# Designing a nanobody against an HNH motif protein

The target is an HNH endonuclease signature motif containing protein from Bacillota, possibly a single domain of it.

Target sequence: MLFYDGHKIYMNGDYPAIFLDGENYHVHRLEWQKYNGEIPEGYVIHHKDENKLNWSIENLELLTRGEHIKRHKDVVKRPGVKVIARKGKHKVIFNSIKEAAKFCETHTSCIQKIFKNKQRTANGWFFERG

Starting nanobody, numbered sequentially along the chain: QVQLQESGGGLVQAGGSLRLSCAASGYTFSSYVQGWYRQAPGKEREFVAAIYPGGGTNYADSVKGRFTISRDNAKNTVYLQMNSLKPEDTAVYYCAARRLPRRRFAYWGQGTQVTVSS

The two are predicted to dock like this:
Amino acid sequence: MLFYDGHKIYMNGDYPAIFLDGENYHVHRLEWQKYNGEIPEGYVIHHKDENKLNWSIENLELLTRGEHIKRHKDVVKRPGVKVIARKGKHKVIFNSIKEAAKFCETHTSCIQKIFKNKQRTANGWFFERG
Amino acid sequence: QVQLQESGGGLVQAGGSLRLSCAASGYTFSSYVQGWYRQAPGKEREFVAAIYPGGGTNYADSVKGRFTISRDNAKNTVYLQMNSLKPEDTAVYYCAARRLPRRRFAYWGQGTQVTVSS
Repeated sequence: MLFYDGHKIYMNGDYPAIFLDGENYHVHRLEWQKYNGEIPEGYVIHHKDENKLNWSIENLELLTRGEHIKRHKDVVKRPGVKVIARKGKHKVIFNSIKEAAKFCETHTSCIQKIFKNKQRTANGWFFERG
Repeated sequence: QVQLQESGGGLVQAGGSLRLSCAASGYTFSSYVQGWYRQAPGKEREFVAAIYPGGGTNYADSVKGRFTISRDNAKNTVYLQMNSLKPEDTAVYYCAARRLPRRRFAYWGQGTQVTVSS
């Protein structure tokens, strides 16, 4: 179970978030604000390594929405291995088995067993290759 | 019990400087966003400055370059250094605190009067 500032982390779409007072707050935006203050209108916080689970401040940068779209187009052209995790109605996409195991609080060996149909779930999660 | 106590207000001539202090107790100071607001007679309370737990800051456009917010976590104190003061800076200045991700400031001080004469 992962926490941010004492609040349980949930996935809101592709982004880690906390839920408070009826609203979702993306963790990477909160982390940016801690060090840099309010995010200006028309800007987004971009993950430099394209790993949405890596909200360390050095992995975050402020971009205009237009610049962020250009960065996303470049990343989509790269080959990569994706892991899809499902628990209830939650769906999370990871760029590696290692990232999936860390987030879902299980081991990479368990995920690999699921891919080989030797195990059905790990820590309540279903896994498939994307 | 949460307490925020402002000090350092007073009367100053235009172009002068003042440093406001706000001593805090009753909450984990270092994990809160600390802010300053001000309210002139007949006007709504307006944002002045905020400092975030990691050191990020925000300022109202009207005070950028003239005011500096800072914090001392060892003393549980937030400061507002006000330079190049103008008559329009005349107001009661309030210290406030909120915890991310909440946007509303939950804790408020009683205020300190700043009067800038021309």

Every structure and outcome described here is predicted by computation, not measured.

## 1. Y52F

Q: What happens when binder Tyr52, in CDR2, loses its hydroxyl?

A: The modelled interface improves, and Y52F becomes the parent sequence. Tyrosine rests against target Gln33, Lys34 and Gly37; phenylalanine also reaches Glu38, so the ring alone seems sufficient. Elsewhere, binder Leu100 gains contact with target Lys34, while binder Arg99 loses its hydrogen bond to the target's Asp5 backbone.

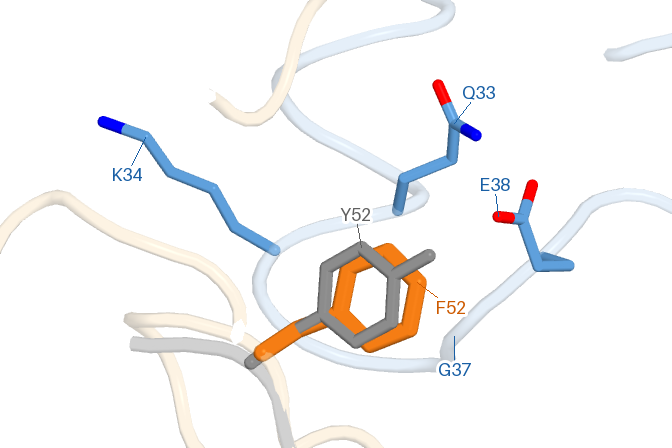
Y52F beside target Gln33, Lys34, Gly37 and Glu38, with the old side chain gray, the new one orange and the target blue. In every panel, a dashed line is a polar contact in that particular model; only those that persist from model to model count as bonds in the text.

## 2. N58R

Q: How does N58R, a longer, charged side chain in CDR2, fare?

A: It scores far below the parent sequence. Asn58 lies against target Gly37 and Glu38, hydrogen-bonding to the latter's backbone. The mutant yields no reliable binding pose, suggesting that a short polar fit matters more here than charge complementarity.

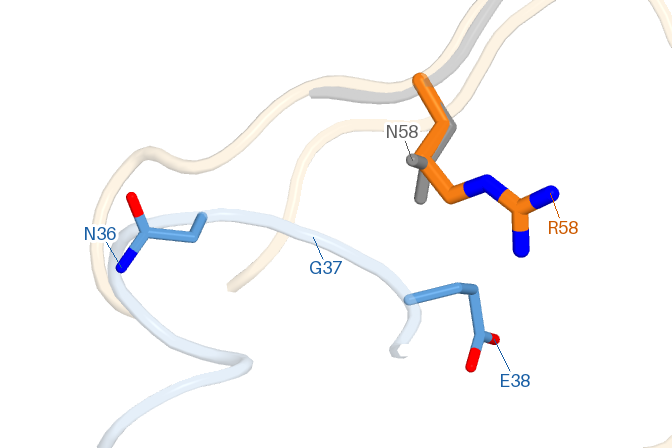
N58R laid onto the earlier pose, near target Asn36, Gly37 and Glu38.

## 3. F52Q

Q: What does F52Q, trading the ring for an amide, do?

A: Predicted affinity decreases sharply. Phe52 covers target Gln33, Lys34, Gly37 and Glu38, but the mutant cannot be placed with confidence. Flexible, polar glutamine probably cannot replace that flat packing surface.

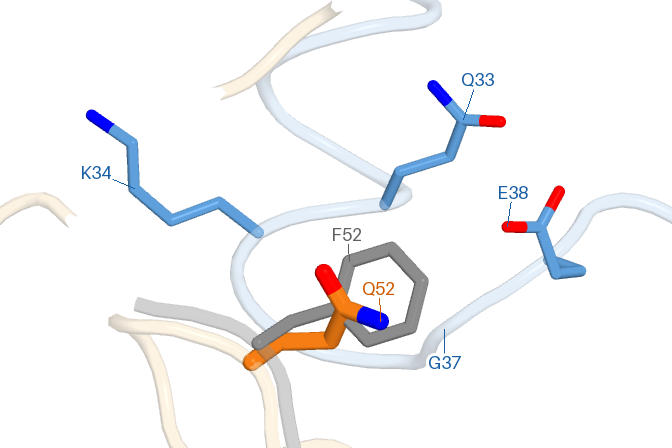
F52Q near target Gln33, Lys34, Gly37 and Glu38.

## 4. R98H

Q: Turning to CDR3, what follows from R98H?

A: The calculation strongly disfavors it. Arg98 forms a salt bridge with target Glu38, whereas the mutant's pose is uncertain. Histidine, shorter and mostly neutral, is unlikely to sustain that pairing.

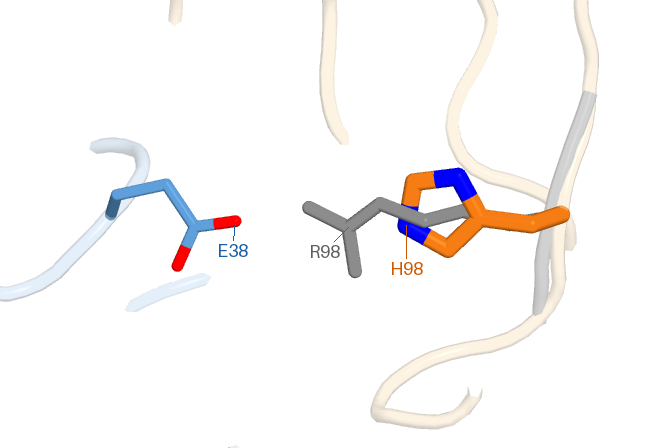
R98H laid onto the earlier pose, near target Glu38.

## 5. F52R

Q: With acidic Glu38 on the target, how does F52R perform?

A: The modelled interface deteriorates severely. Phenylalanine's packing against target Gln33, Lys34, Gly37 and Glu38 gives way to no dependable pose. As with glutamine, losing the ring is the likely cost, and positive charge does not compensate.

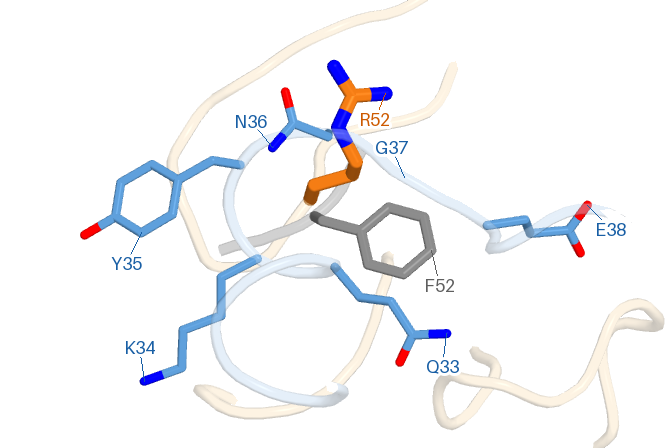
F52R beside the target stretch from Gln33 to Glu38.

## 6. G56A

Q: What difference does the single methyl group of G56A make in CDR2?

A: This mutant falls far below the parent sequence. Gly56 makes backbone-to-backbone hydrogen bonds with target Lys34 and Tyr35; with alanine, no convincing pose emerges. The close approach may need glycine's small size or its unusual backbone angles.

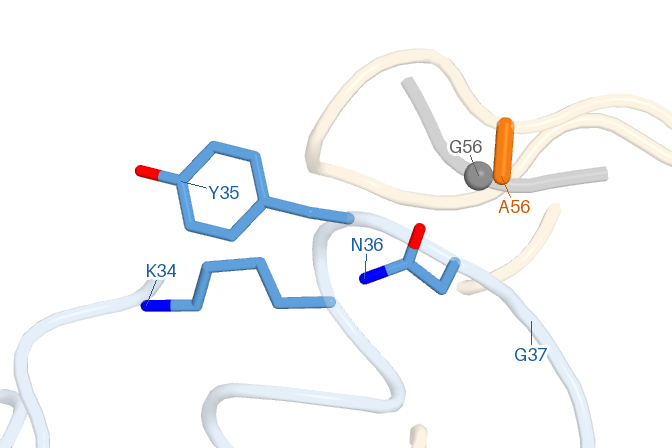
G56A near target Lys34, Tyr35, Asn36 and Gly37.

## 7. G56D

Q: And what of an acidic side chain there, G56D?

A: It too is heavily disfavored by the calculation. Again the complex is poorly defined, so glycine's bonds to target Lys34 and Tyr35 cannot be traced. Two such different replacements suggest that having a side chain is itself the problem.

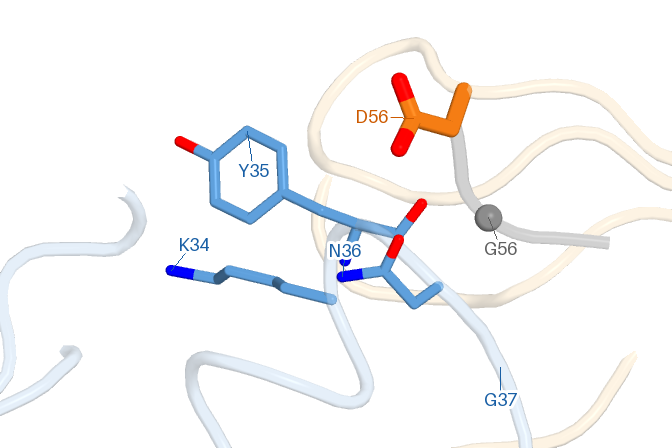
G56D near target Lys34, Tyr35, Asn36 and Gly37.

## 8. L100M

Q: What comes of L100M, swapping one hydrophobic CDR3 residue for another?

A: Predicted affinity increases, and L100M joins the parent sequence. Leucine touches Leu30 and Lys34 on the target's helix; methionine adds Gln33, perhaps because its unbranched chain follows the surface more closely. Binder Pro101 and Arg102 also gain packing against target Ile18 and Leu20, respectively.

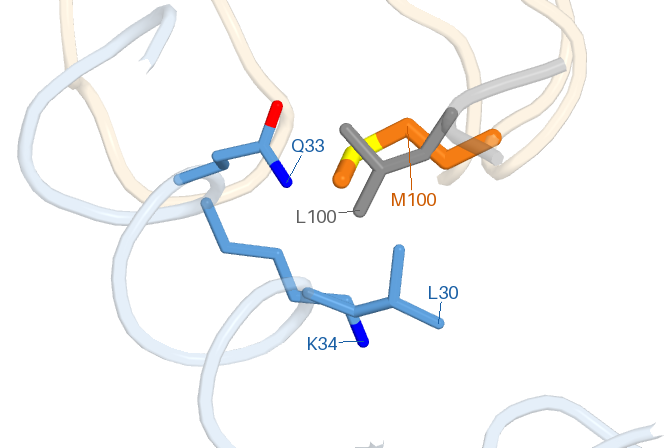
L100M with target Leu30, Gln33 and Lys34.

## 9. P101L

Q: How does the neighboring substitution P101L turn out?

A: It scores far below the parent sequence. Pro101 nestles among target Ile18, Leu20, Tyr25 and Leu30. Leucine keeps these, adds His7 and hydrogen-bonds to Tyr25 through its backbone. However, binder Gly55 loses its backbone bond to target Lys34, and binder Arg102 leaves target Leu20. Proline's compact, rigid ring may position the loop in a way that extra contacts cannot replace.

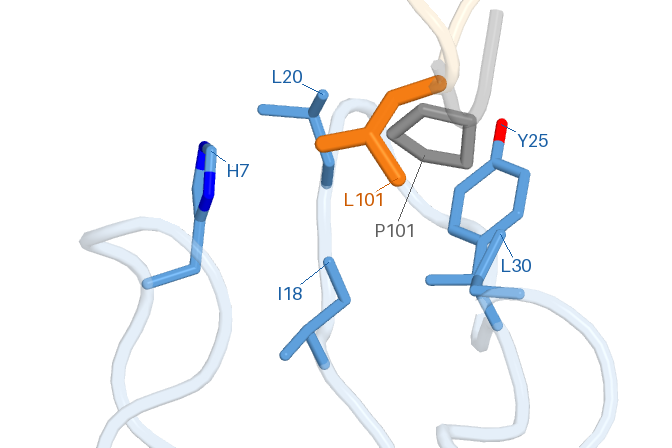
P101L among target His7, Ile18, Leu20, Tyr25 and Leu30.

## 10. F52Y

Q: With Met100 present, what does restoring tyrosine through F52Y do?

A: The prediction is essentially unchanged, and Phe52 stays. Tyrosine keeps target Gln33, Lys34 and Gly37 but loses Glu38, while binder Met100 loses target Gln33. These losses carry no clear cost, so phenylalanine's earlier advantage may depend on context.

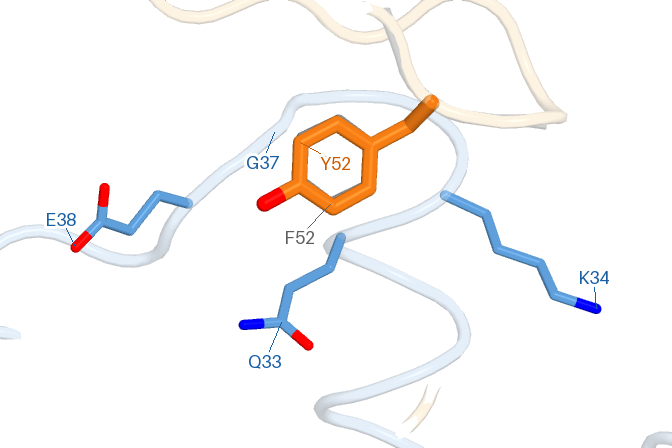
F52Y with target Gln33, Lys34, Gly37 and Glu38.

## 11. R102Q

Q: What is the effect of removing a CDR3 charge with R102Q?

A: The modelled interface deteriorates. Arginine leans on target Leu20 and forms a salt bridge with Asp21; glutamine offers only a hydrogen bond to Asp21. Binder Pro101 also loses target Ile18. Arginine's length and charge probably both contribute.

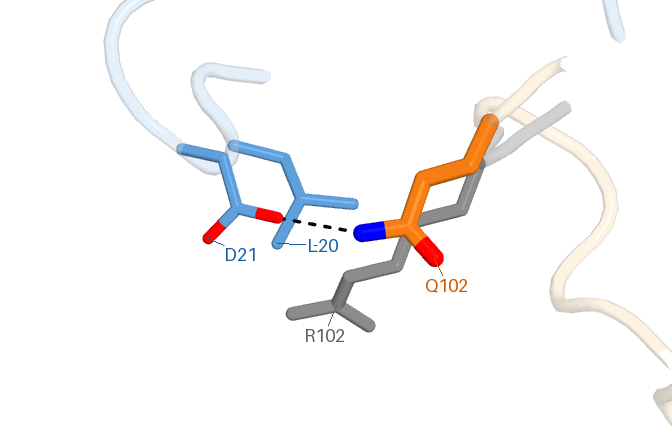
R102Q with target Leu20 and Asp21.

## 12. G54K

Q: How does another CDR2 glycine respond to substitution, in G54K?

A: The calculation favors it, and G54K enters the parent sequence. Lysine preserves glycine's backbone bond to target Lys34 and adds packing against Lys34 and Tyr35, while binder Pro53 now touches that target lysine too. The benefit plausibly comes from the long hydrocarbon stem, since no salt bridge appears.

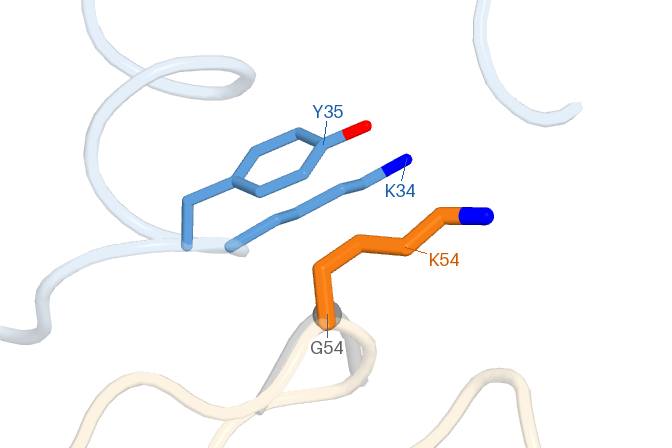
G54K with target Lys34 and Tyr35.

## 13. P101A

Q: What happens with a smaller residue in CDR3, P101A?

A: Predicted affinity decreases. Of proline's target partners, Ile18, Leu20, Tyr25 and Leu30, alanine retains only Tyr25. Binder Arg103 also loses its salt bridge to target Glu38. Taken with leucine, this suggests that proline supplies both a suitable shape and loop rigidity.

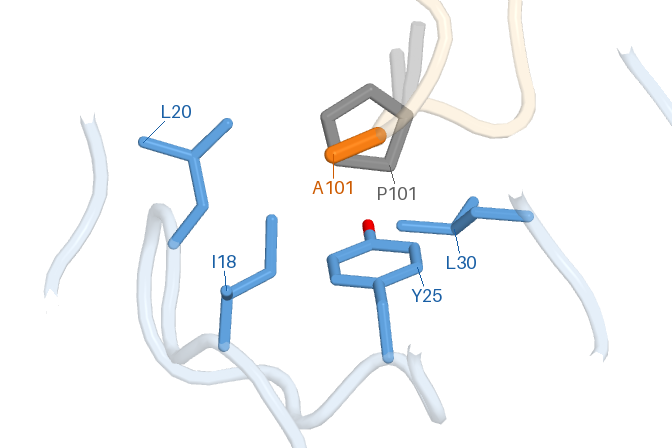
P101A near target Ile18, Leu20, Tyr25 and Leu30.

## 14. R99K

Q: Where does R99K, which conserves a CDR3 charge, land?

A: It scores about level with the parent sequence and is not adopted. Arg99 only grazes target Asp5, and lysine makes no lasting contact, so little appears to be at stake.

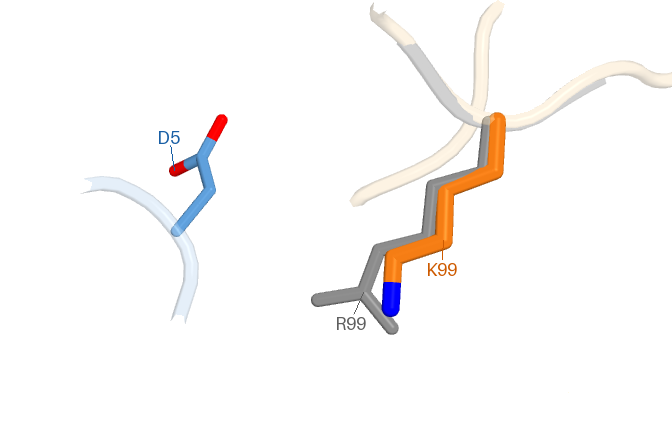
R99K near target Asp5.

## 15. R103T

Q: What results from R103T, placing a short, neutral residue in CDR3?

A: Predicted affinity holds about steady, and Arg103 is retained. Its salt bridge to target Glu38 disappears, and threonine finds no consistent partner. Binder Arg99's regained hydrogen bond to the target's Asp5 backbone may compensate, or this bridge may simply matter less than Arg98's.

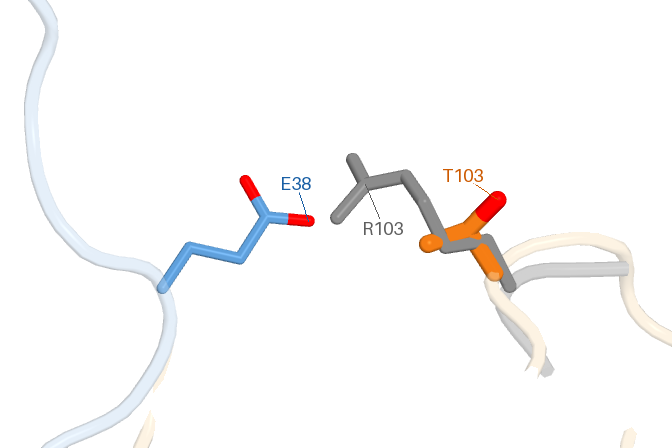
R103T near target Glu38.

## 16. F52W

Q: How does a larger aromatic ring, F52W, compare?

A: The mutant scores below the parent sequence, so Phe52 remains. Both rings touch target Gln33, Lys34, Gly37 and Glu38, leaving the decline unexplained by contacts. Tryptophan's bulk may fit less comfortably.

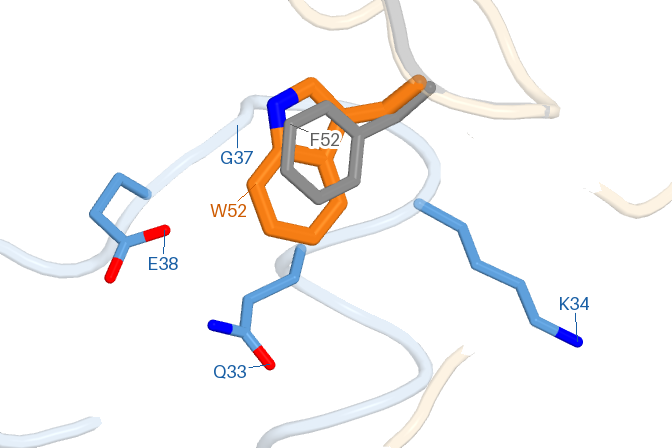
F52W with target Gln33, Lys34, Gly37 and Glu38.

## What the predictions favor

The best design carries Y52F+G54K+L100M. It scores far above the starting nanobody, and its interface is predicted with confidence.

Final sequence: QVQLQESGGGLVQAGGSLRLSCAASGYTFSSYVQGWYRQAPGKEREFVAAIFPKGGTNYADSVKGRFTISRDNAKNTVYLQMNSLKPEDTAVYYCAARRMPRRRFAYWGQGTQVTVSS

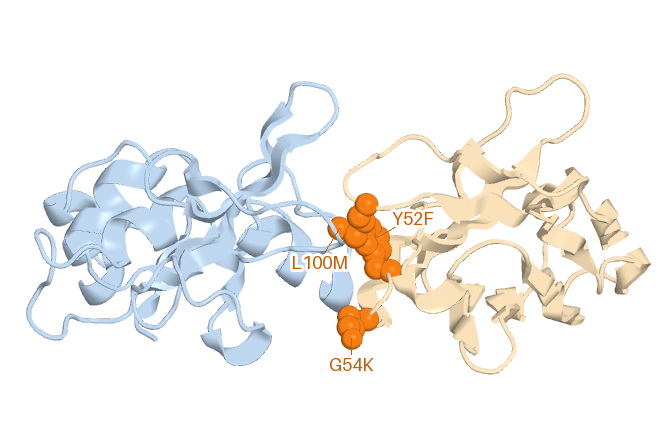
The final complex, with the target pale blue, the binder pale orange and the substituted side chains as orange spheres.

Against the target's helix end and adjoining loop, Gln33 to Glu38, the predictions favor a CDR2 with a single aromatic ring at position 52, lysine's added packing at 54, glycine at 56 and short, polar asparagine at 58. The backbones of binder residues 54 to 56 anchor this loop through hydrogen bonds.

In CDR3, they favor flexible, hydrophobic Met100 against the target's helix and compact Pro101 among target Ile18, Leu20, Tyr25 and Leu30. Binder Arg98 and Arg102 supply long, positive side chains for target Glu38 and Asp21, respectively. Binder positions 99 and 103 appear more tolerant.

The changes to avoid in the binder, according to the calculations, are a nonaromatic or oversized residue at 52, a side chain at 56, arginine at 58, replacement of Pro101, and loss of the charge at 98 or 102.